Fitting a nanobody to a cupin domain

A protein surface that mixes charged and oily side chains poses an awkward problem. A binder gains by covering the nonpolar parts, but pays whenever it strips water from a charge without offering a partner. The target here, an (S)-ureidoglycine aminohydrolase cupin domain-containing protein from Oxalobacteraceae, presented such a surface, built mostly from strands and loops. All structures and outcomes below were computed, with each candidate ranked by its predicted interface rather than by experiment.

The target sequence, possibly one domain of the protein, was: MTTATIISYAEIQPDISVRQPDPEMRVKGAPQRTTRSYFVDPSFGLSSGIWSAETGAYKISMAASKHEFFHILTGKVEISCDSTGAVKSFGPGDTGIIPPGFKGMFEILENASKFYVVTDRNI

The starting nanobody was: EVQLVESGGGLVQPGRSLTLSCAASGFTVSGAAMGWYRQAPGKQRELVAAIQGRYTGYADSVKGRFTISRDNAKNSIYLQMNSLRPEDTALYYCAARLDEHDHDIYWGQGTQVTVSS

Numbering runs sequentially along each chain, not by an antibody scheme. Each candidate was made from and compared with the reference, the best design up to that point.

The first candidate combined R97H and D104S in CDR3, the nanobody's third binding loop. R97 had formed a salt bridge with target D120 and a hydrogen bond to the backbone of target I123, while D104 had no consistent partner. The pair ranked worse, and the binder could not be placed reliably. A shorter, mostly neutral histidine probably could not stand in for arginine, though D104S may have contributed.

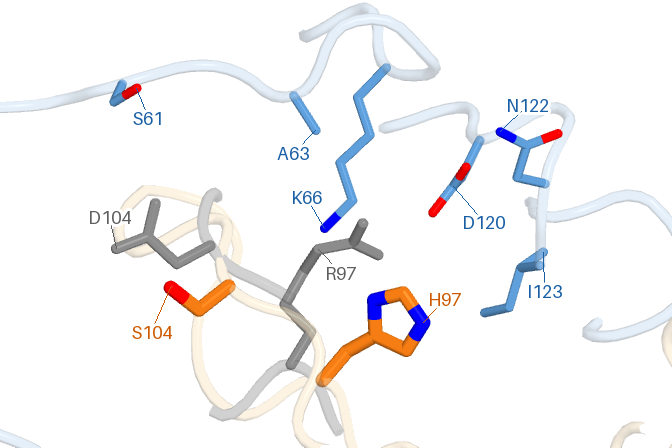
R97H and D104S near target K66, D120 and I123, with old side chains gray, new ones orange and target residues blue. In every panel, a dashed line is a polar contact in that particular model; the description keeps to bonds found in a majority of the models.

R54L, in CDR2, replaced an arginine that paired with target D15 and hydrogen-bonded to the backbone of target Q13. Predicted affinity was lower, and the binding geometry became uncertain. Leucine's side chain offers neither charge nor hydrogen bonds, a likely handicap at this polar spot.

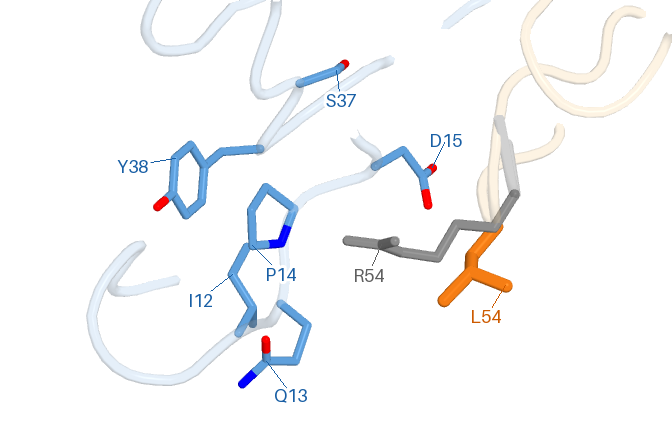
R54L beside target Q13 and D15.

In CDR3, H101V replaced a histidine that only grazed target W51, E68 and K114. The ranking hardly moved, so the reference stayed. Valine settled against target W51 and Y116, and its backbone bonded to target K66, but binder R97 lost its hydrogen bond to target I123. Gains and losses may have cancelled.

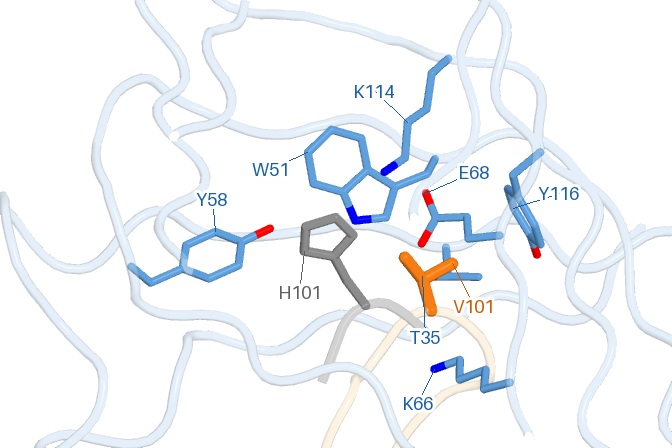
H101V among target W51, K66 and Y116.

The next candidate paired A50I in CDR2 with E100Y in CDR3. A50 had brushed target P42, while E100 lay against target Y116, hydrogen-bonded to target S47 and held target K66 through its backbone. The result was about level with the reference and was not kept. I50 reached target P42 and I123, and Y100 spread over target T35, W51, Y116 and V118. Loss of the salt bridge from binder R97 to target D120 may have offset the added packing.

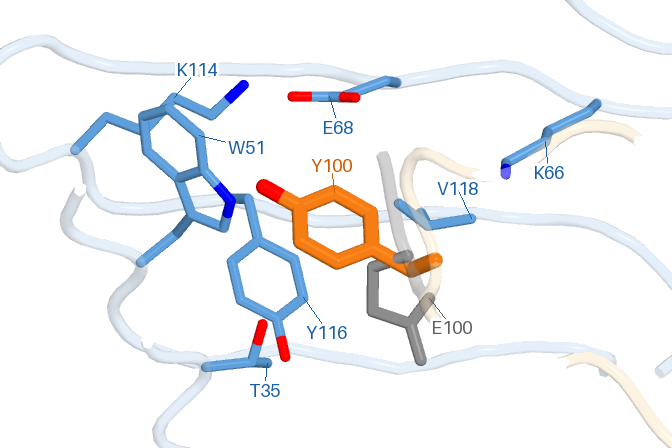
E100Y with target T35, W51, Y116 and V118.

G31I and R54F changed a CDR1 glycine with no lasting contact and the arginine that engaged target Q13 and D15. The combination was computed to be unfavorable, and no dependable arrangement emerged. As with leucine, a nonpolar residue at position 54 may have suited the nearby aspartate poorly, but the effect of G31I could not be separated.

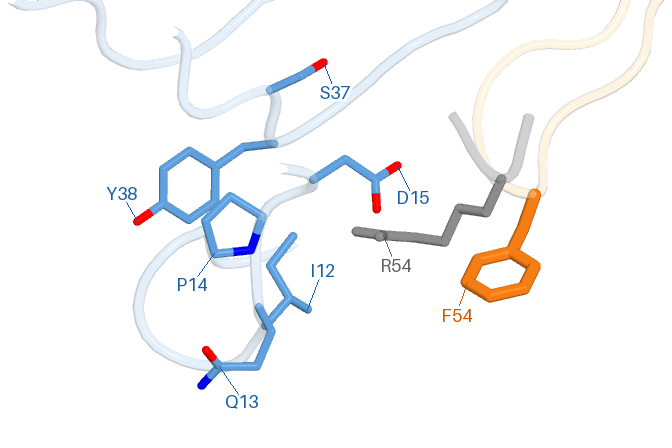
R54F near target Q13, D15 and Y38.

L98W and Y106W put two tryptophans into CDR3, where L98 had rested on target R19 and Y106 had hydrogen-bonded to target D22. Predicted affinity was essentially unchanged, and neither was retained. W98 still lay against target R19, while W106 found no regular partner, so the larger rings apparently added little.

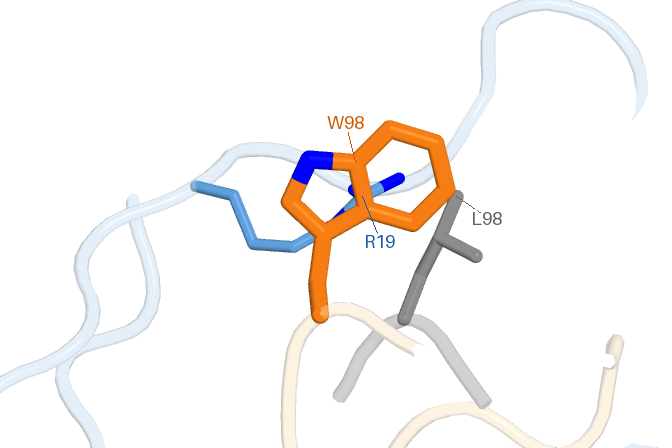
L98W next to target R19.

R97Y on its own replaced the arginine that linked target D120 and I123 while sitting near the positive charge of target K66. This candidate ranked far worse, with no trustworthy placement. Any relief from charge repulsion was presumably outweighed by losing arginine's flexible reach and polar contacts.

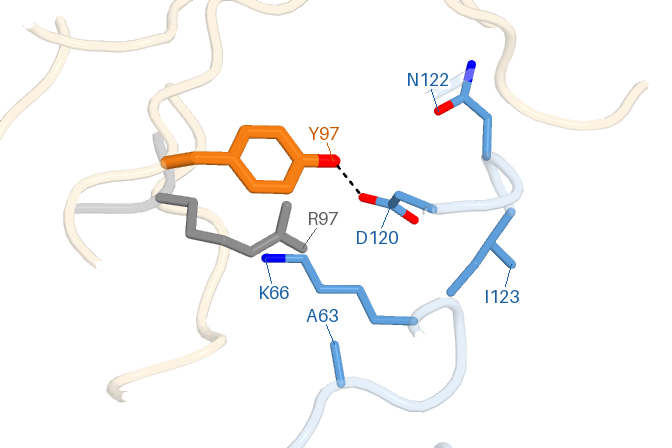
R97Y with target K66, D120 and I123.

E100I exchanged the glutamate that touched target S47, K66 and Y116 for a branched hydrocarbon. Predicted affinity was higher, and this became the reference. Isoleucine nestled against target W51, Y116 and V118 and kept the backbone hydrogen bond to K66, while binder framework residue L47 met target I123. The likely benefit was covering a largely nonpolar patch without burying a carboxylate.

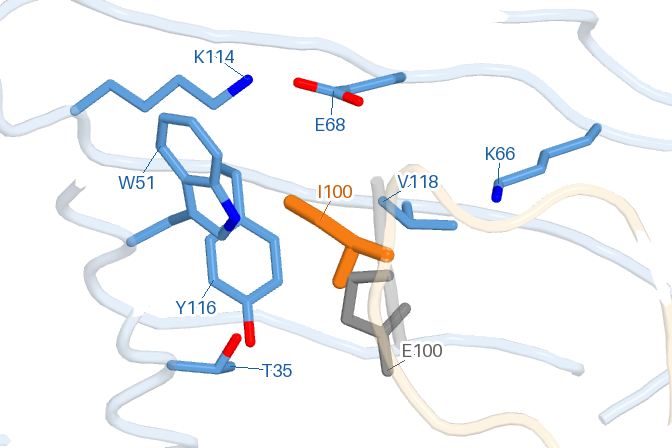
E100I among target W51, K66, Y116 and V118.

Y55R, in CDR2, replaced a tyrosine lying along target Y38, F39 and V40 and bonded to the Y38 backbone. It ranked worse. Arginine preserved that hydrogen bond but not the packing, and binder R97 lost its hold on target I123. In this setting, the new side chain seemed to offer nothing in return for the ring.

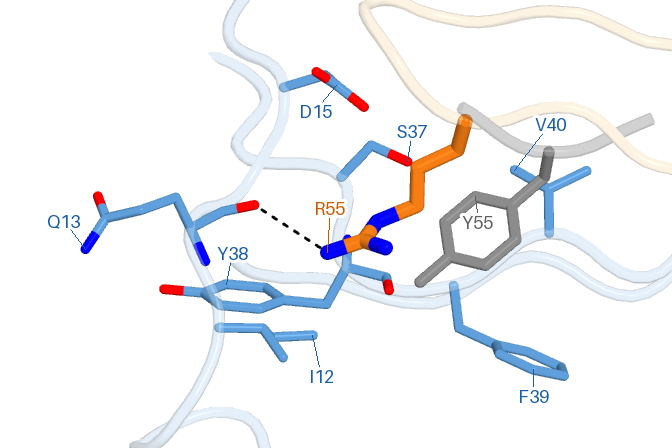
Y55R alongside target Y38, F39 and V40.

I100P and I105D came together in CDR3. I100 had covered target W51, Y116 and V118, and I105 had skimmed target N122 and I123. Predicted affinity fell. Proline, which has no backbone NH, lost the hydrogen bond to target K66 and also the contact with V118. D105 formed a salt bridge with target K66 but sat near the like charge of target D120, so either replacement could have been costly.

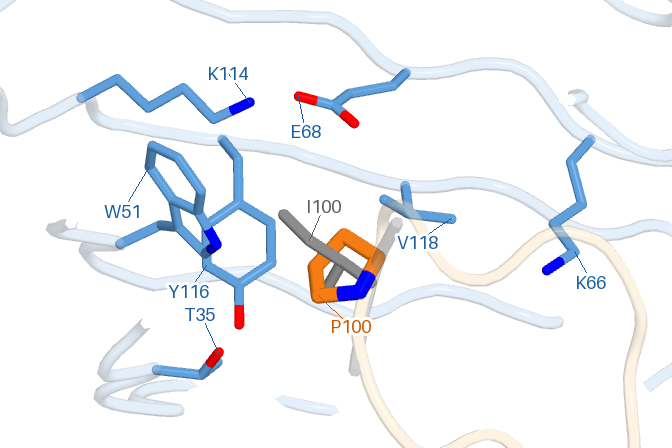
I100P with target W51, K66, Y116 and V118.

Y55N and I100R altered both the tyrosine on target Y38 through V40 and the isoleucine on target W51, Y116 and V118. The candidate ranked far worse, and its docking was unresolved. Putting polar groups at two packing positions at once was a plausible cause.

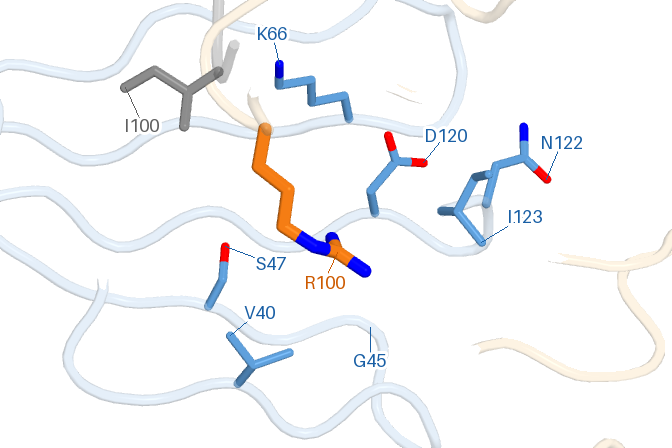
I100R with target S47, K66 and D120.

G53K added a long, positive side chain where a CDR2 glycine had only just reached target D15. It was computed to be strongly unfavorable, leaving no reliable model of the complex. Despite the nearby acid, the loop may have needed glycine's small size or backbone freedom.

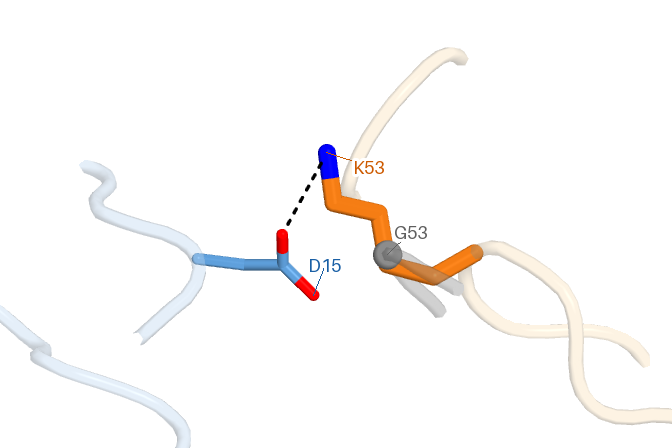
G53K near target D15.

Y55I and I100W changed the residue along target Y38 through V40 and the one facing target W51, Y116 and V118, this time to hydrophobic side chains. Predicted affinity was much lower, and the binder's position was uncertain. Nonpolar character alone was apparently insufficient: tryptophan may have been too bulky, or isoleucine a poor substitute for the flat tyrosine.

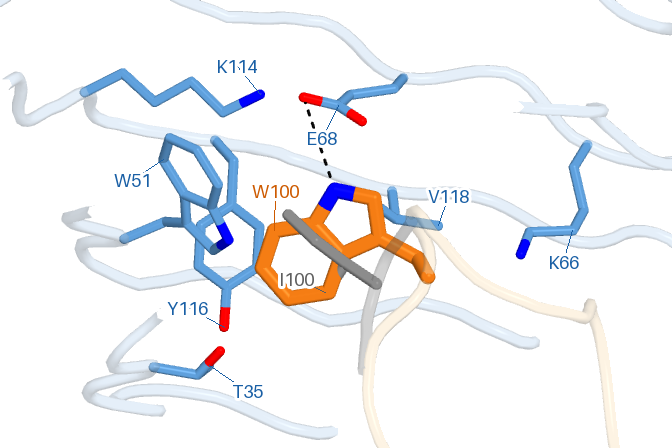
I100W among target W51, Y116 and V118.

G31T replaced the CDR1 glycine, which in this reference lightly touched target I16 and S17. It ranked better and was carried forward with E100I. Threonine itself only brushed target I16, so its contacts did not explain the gain. The effect may have been indirect, since binder I100 shifted from target W51 toward S47 and binder H101 gained packing against target Y116.

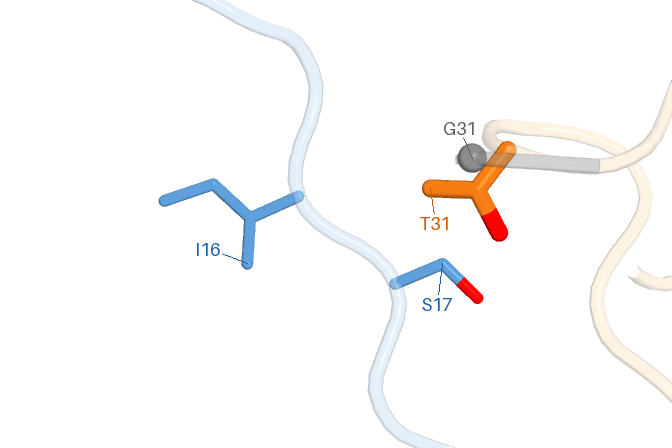
G31T beside target I16 and S17.

H103L changed a CDR3 histidine that rested against target S61. The candidate ranked far worse. Leucine contacted target M25 instead, and although some salt bridges returned, binder Y37, L47 and R97 lost contacts with target N122 or I123. The replacement may have shifted the binder away from the end of the target chain.

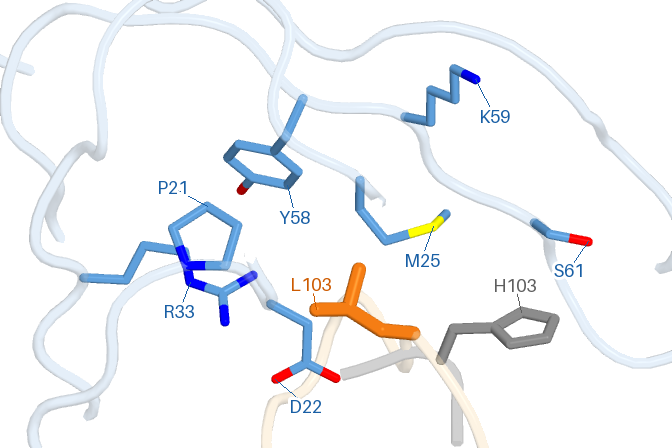
H103L with target M25 and S61.

H103S put a small polar residue in place of the same histidine beside target S61. Predicted affinity was lower. Serine kept that contact, but binder D99, I100 and H101 lost interactions with target T35, S47 and Y116, respectively. Together, the two replacements suggested that histidine helped seat the surrounding loop.

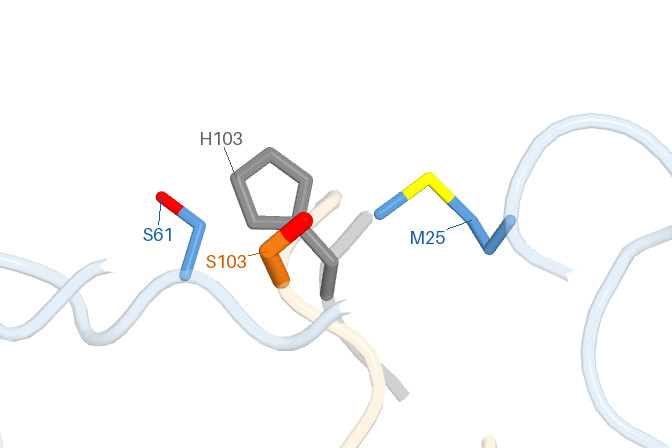
H103S near target M25 and S61.

H101F replaced a histidine that by now lay against target W51, K114 and Y116 and hydrogen-bonded to E68 and K114. The change was computed to be unfavorable. Phenylalanine kept the packing but could make neither hydrogen bond, the probable cost. Valine had been tolerated here earlier, but in a reference whose histidine lacked those bonds.

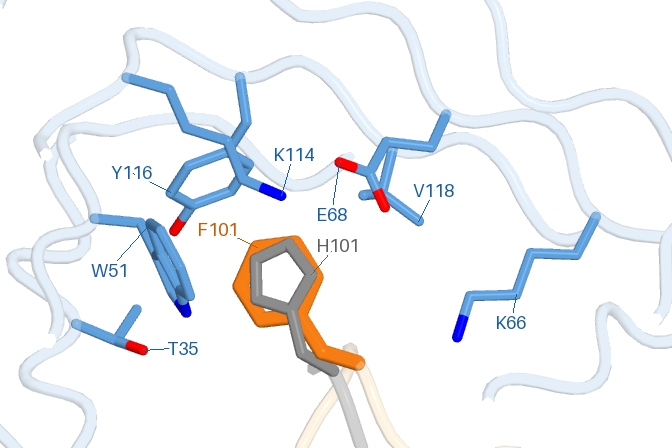
H101F among target W51, E68, K114 and Y116.

S30R and Y55R introduced arginines into CDR1 and CDR2. S30 had no stable contact, while Y55 touched target F39, V40 and P42 and bonded to the Y38 backbone. The pair ranked better and became the reference. R55 formed a salt bridge with target D41 and lay against F39 and P42, while R30 made only glancing contact with target D15. Added positive charge may have suited these acidic residues. Y55R alone had ranked worse before G31T was present, so the gain could not be assigned to either arginine.

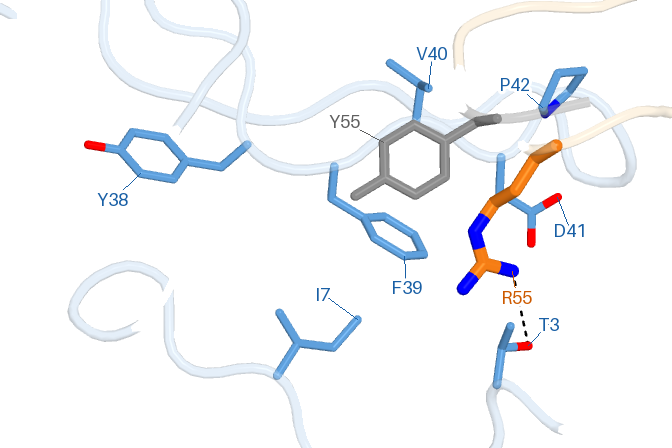
Y55R with target F39, D41 and P42.

A50V and D102T changed a CDR2 alanine at the fringe of target P42 and I123 and a CDR3 aspartate salt-bridged to target R19 and R33. Predicted affinity dropped sharply, and the complex could not be modelled with confidence. Removing the acid between two arginines seemed the likelier cause, though neither replacement was tested alone.

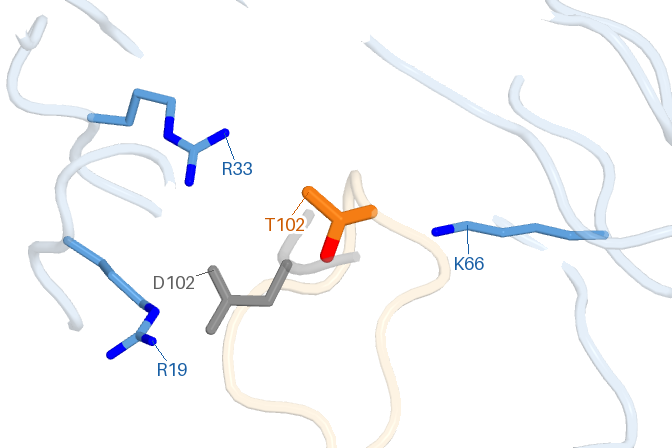
D102T near target R19 and R33.

The best design overall carried S30R, G31T, Y55R and E100I. It ranked far better than the start and had a confidently predicted interface.

Its sequence was: EVQLVESGGGLVQPGRSLTLSCAASGFTVRTAAMGWYRQAPGKQRELVAAIQGRRTGYADSVKGRFTISRDNAKNSIYLQMNSLRPEDTALYYCAARLDIHDHDIYWGQGTQVTVSS

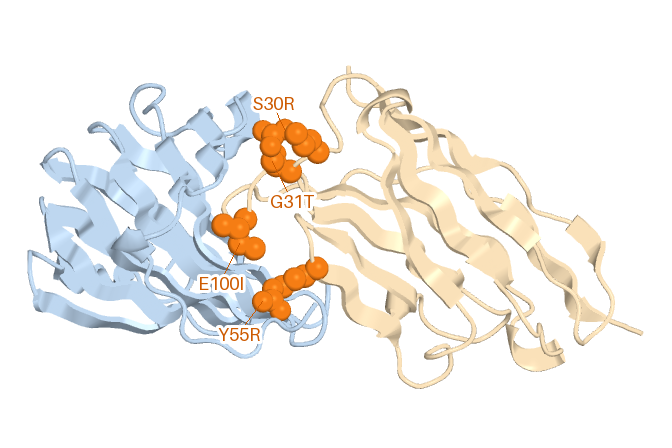
The final complex, with the target pale blue, the binder pale orange and side chains that differ from the start as orange spheres.

Against this target, the predictions favored a CDR3 with a compact hydrophobic residue amid polar partners. Isoleucine at binder position 100 covered target Y116 and V118 while its backbone bonded to K66. Around it, the preferred binder had histidine at 101 for packing and a hydrogen bond to target E68, aspartate at 102 facing target R19 and R33, and histidine at 103. Binder R97, with framework Y37 and L47, held the end of the target chain.

In the other loops, the predictions favored threonine at 31, glycine at 53 and arginine at 54. Arginine at 55 was favored only alongside R30 and T31, where it reached target D41. The rankings argued against a long side chain at 53, hydrophobic replacements for residues making polar contacts through their charge at 54 and 97, and phenylalanine at 101. Less certainly, because they came in pairs with other replacements, they also argued against proline, arginine or tryptophan at 100 and against removing the acid at 102.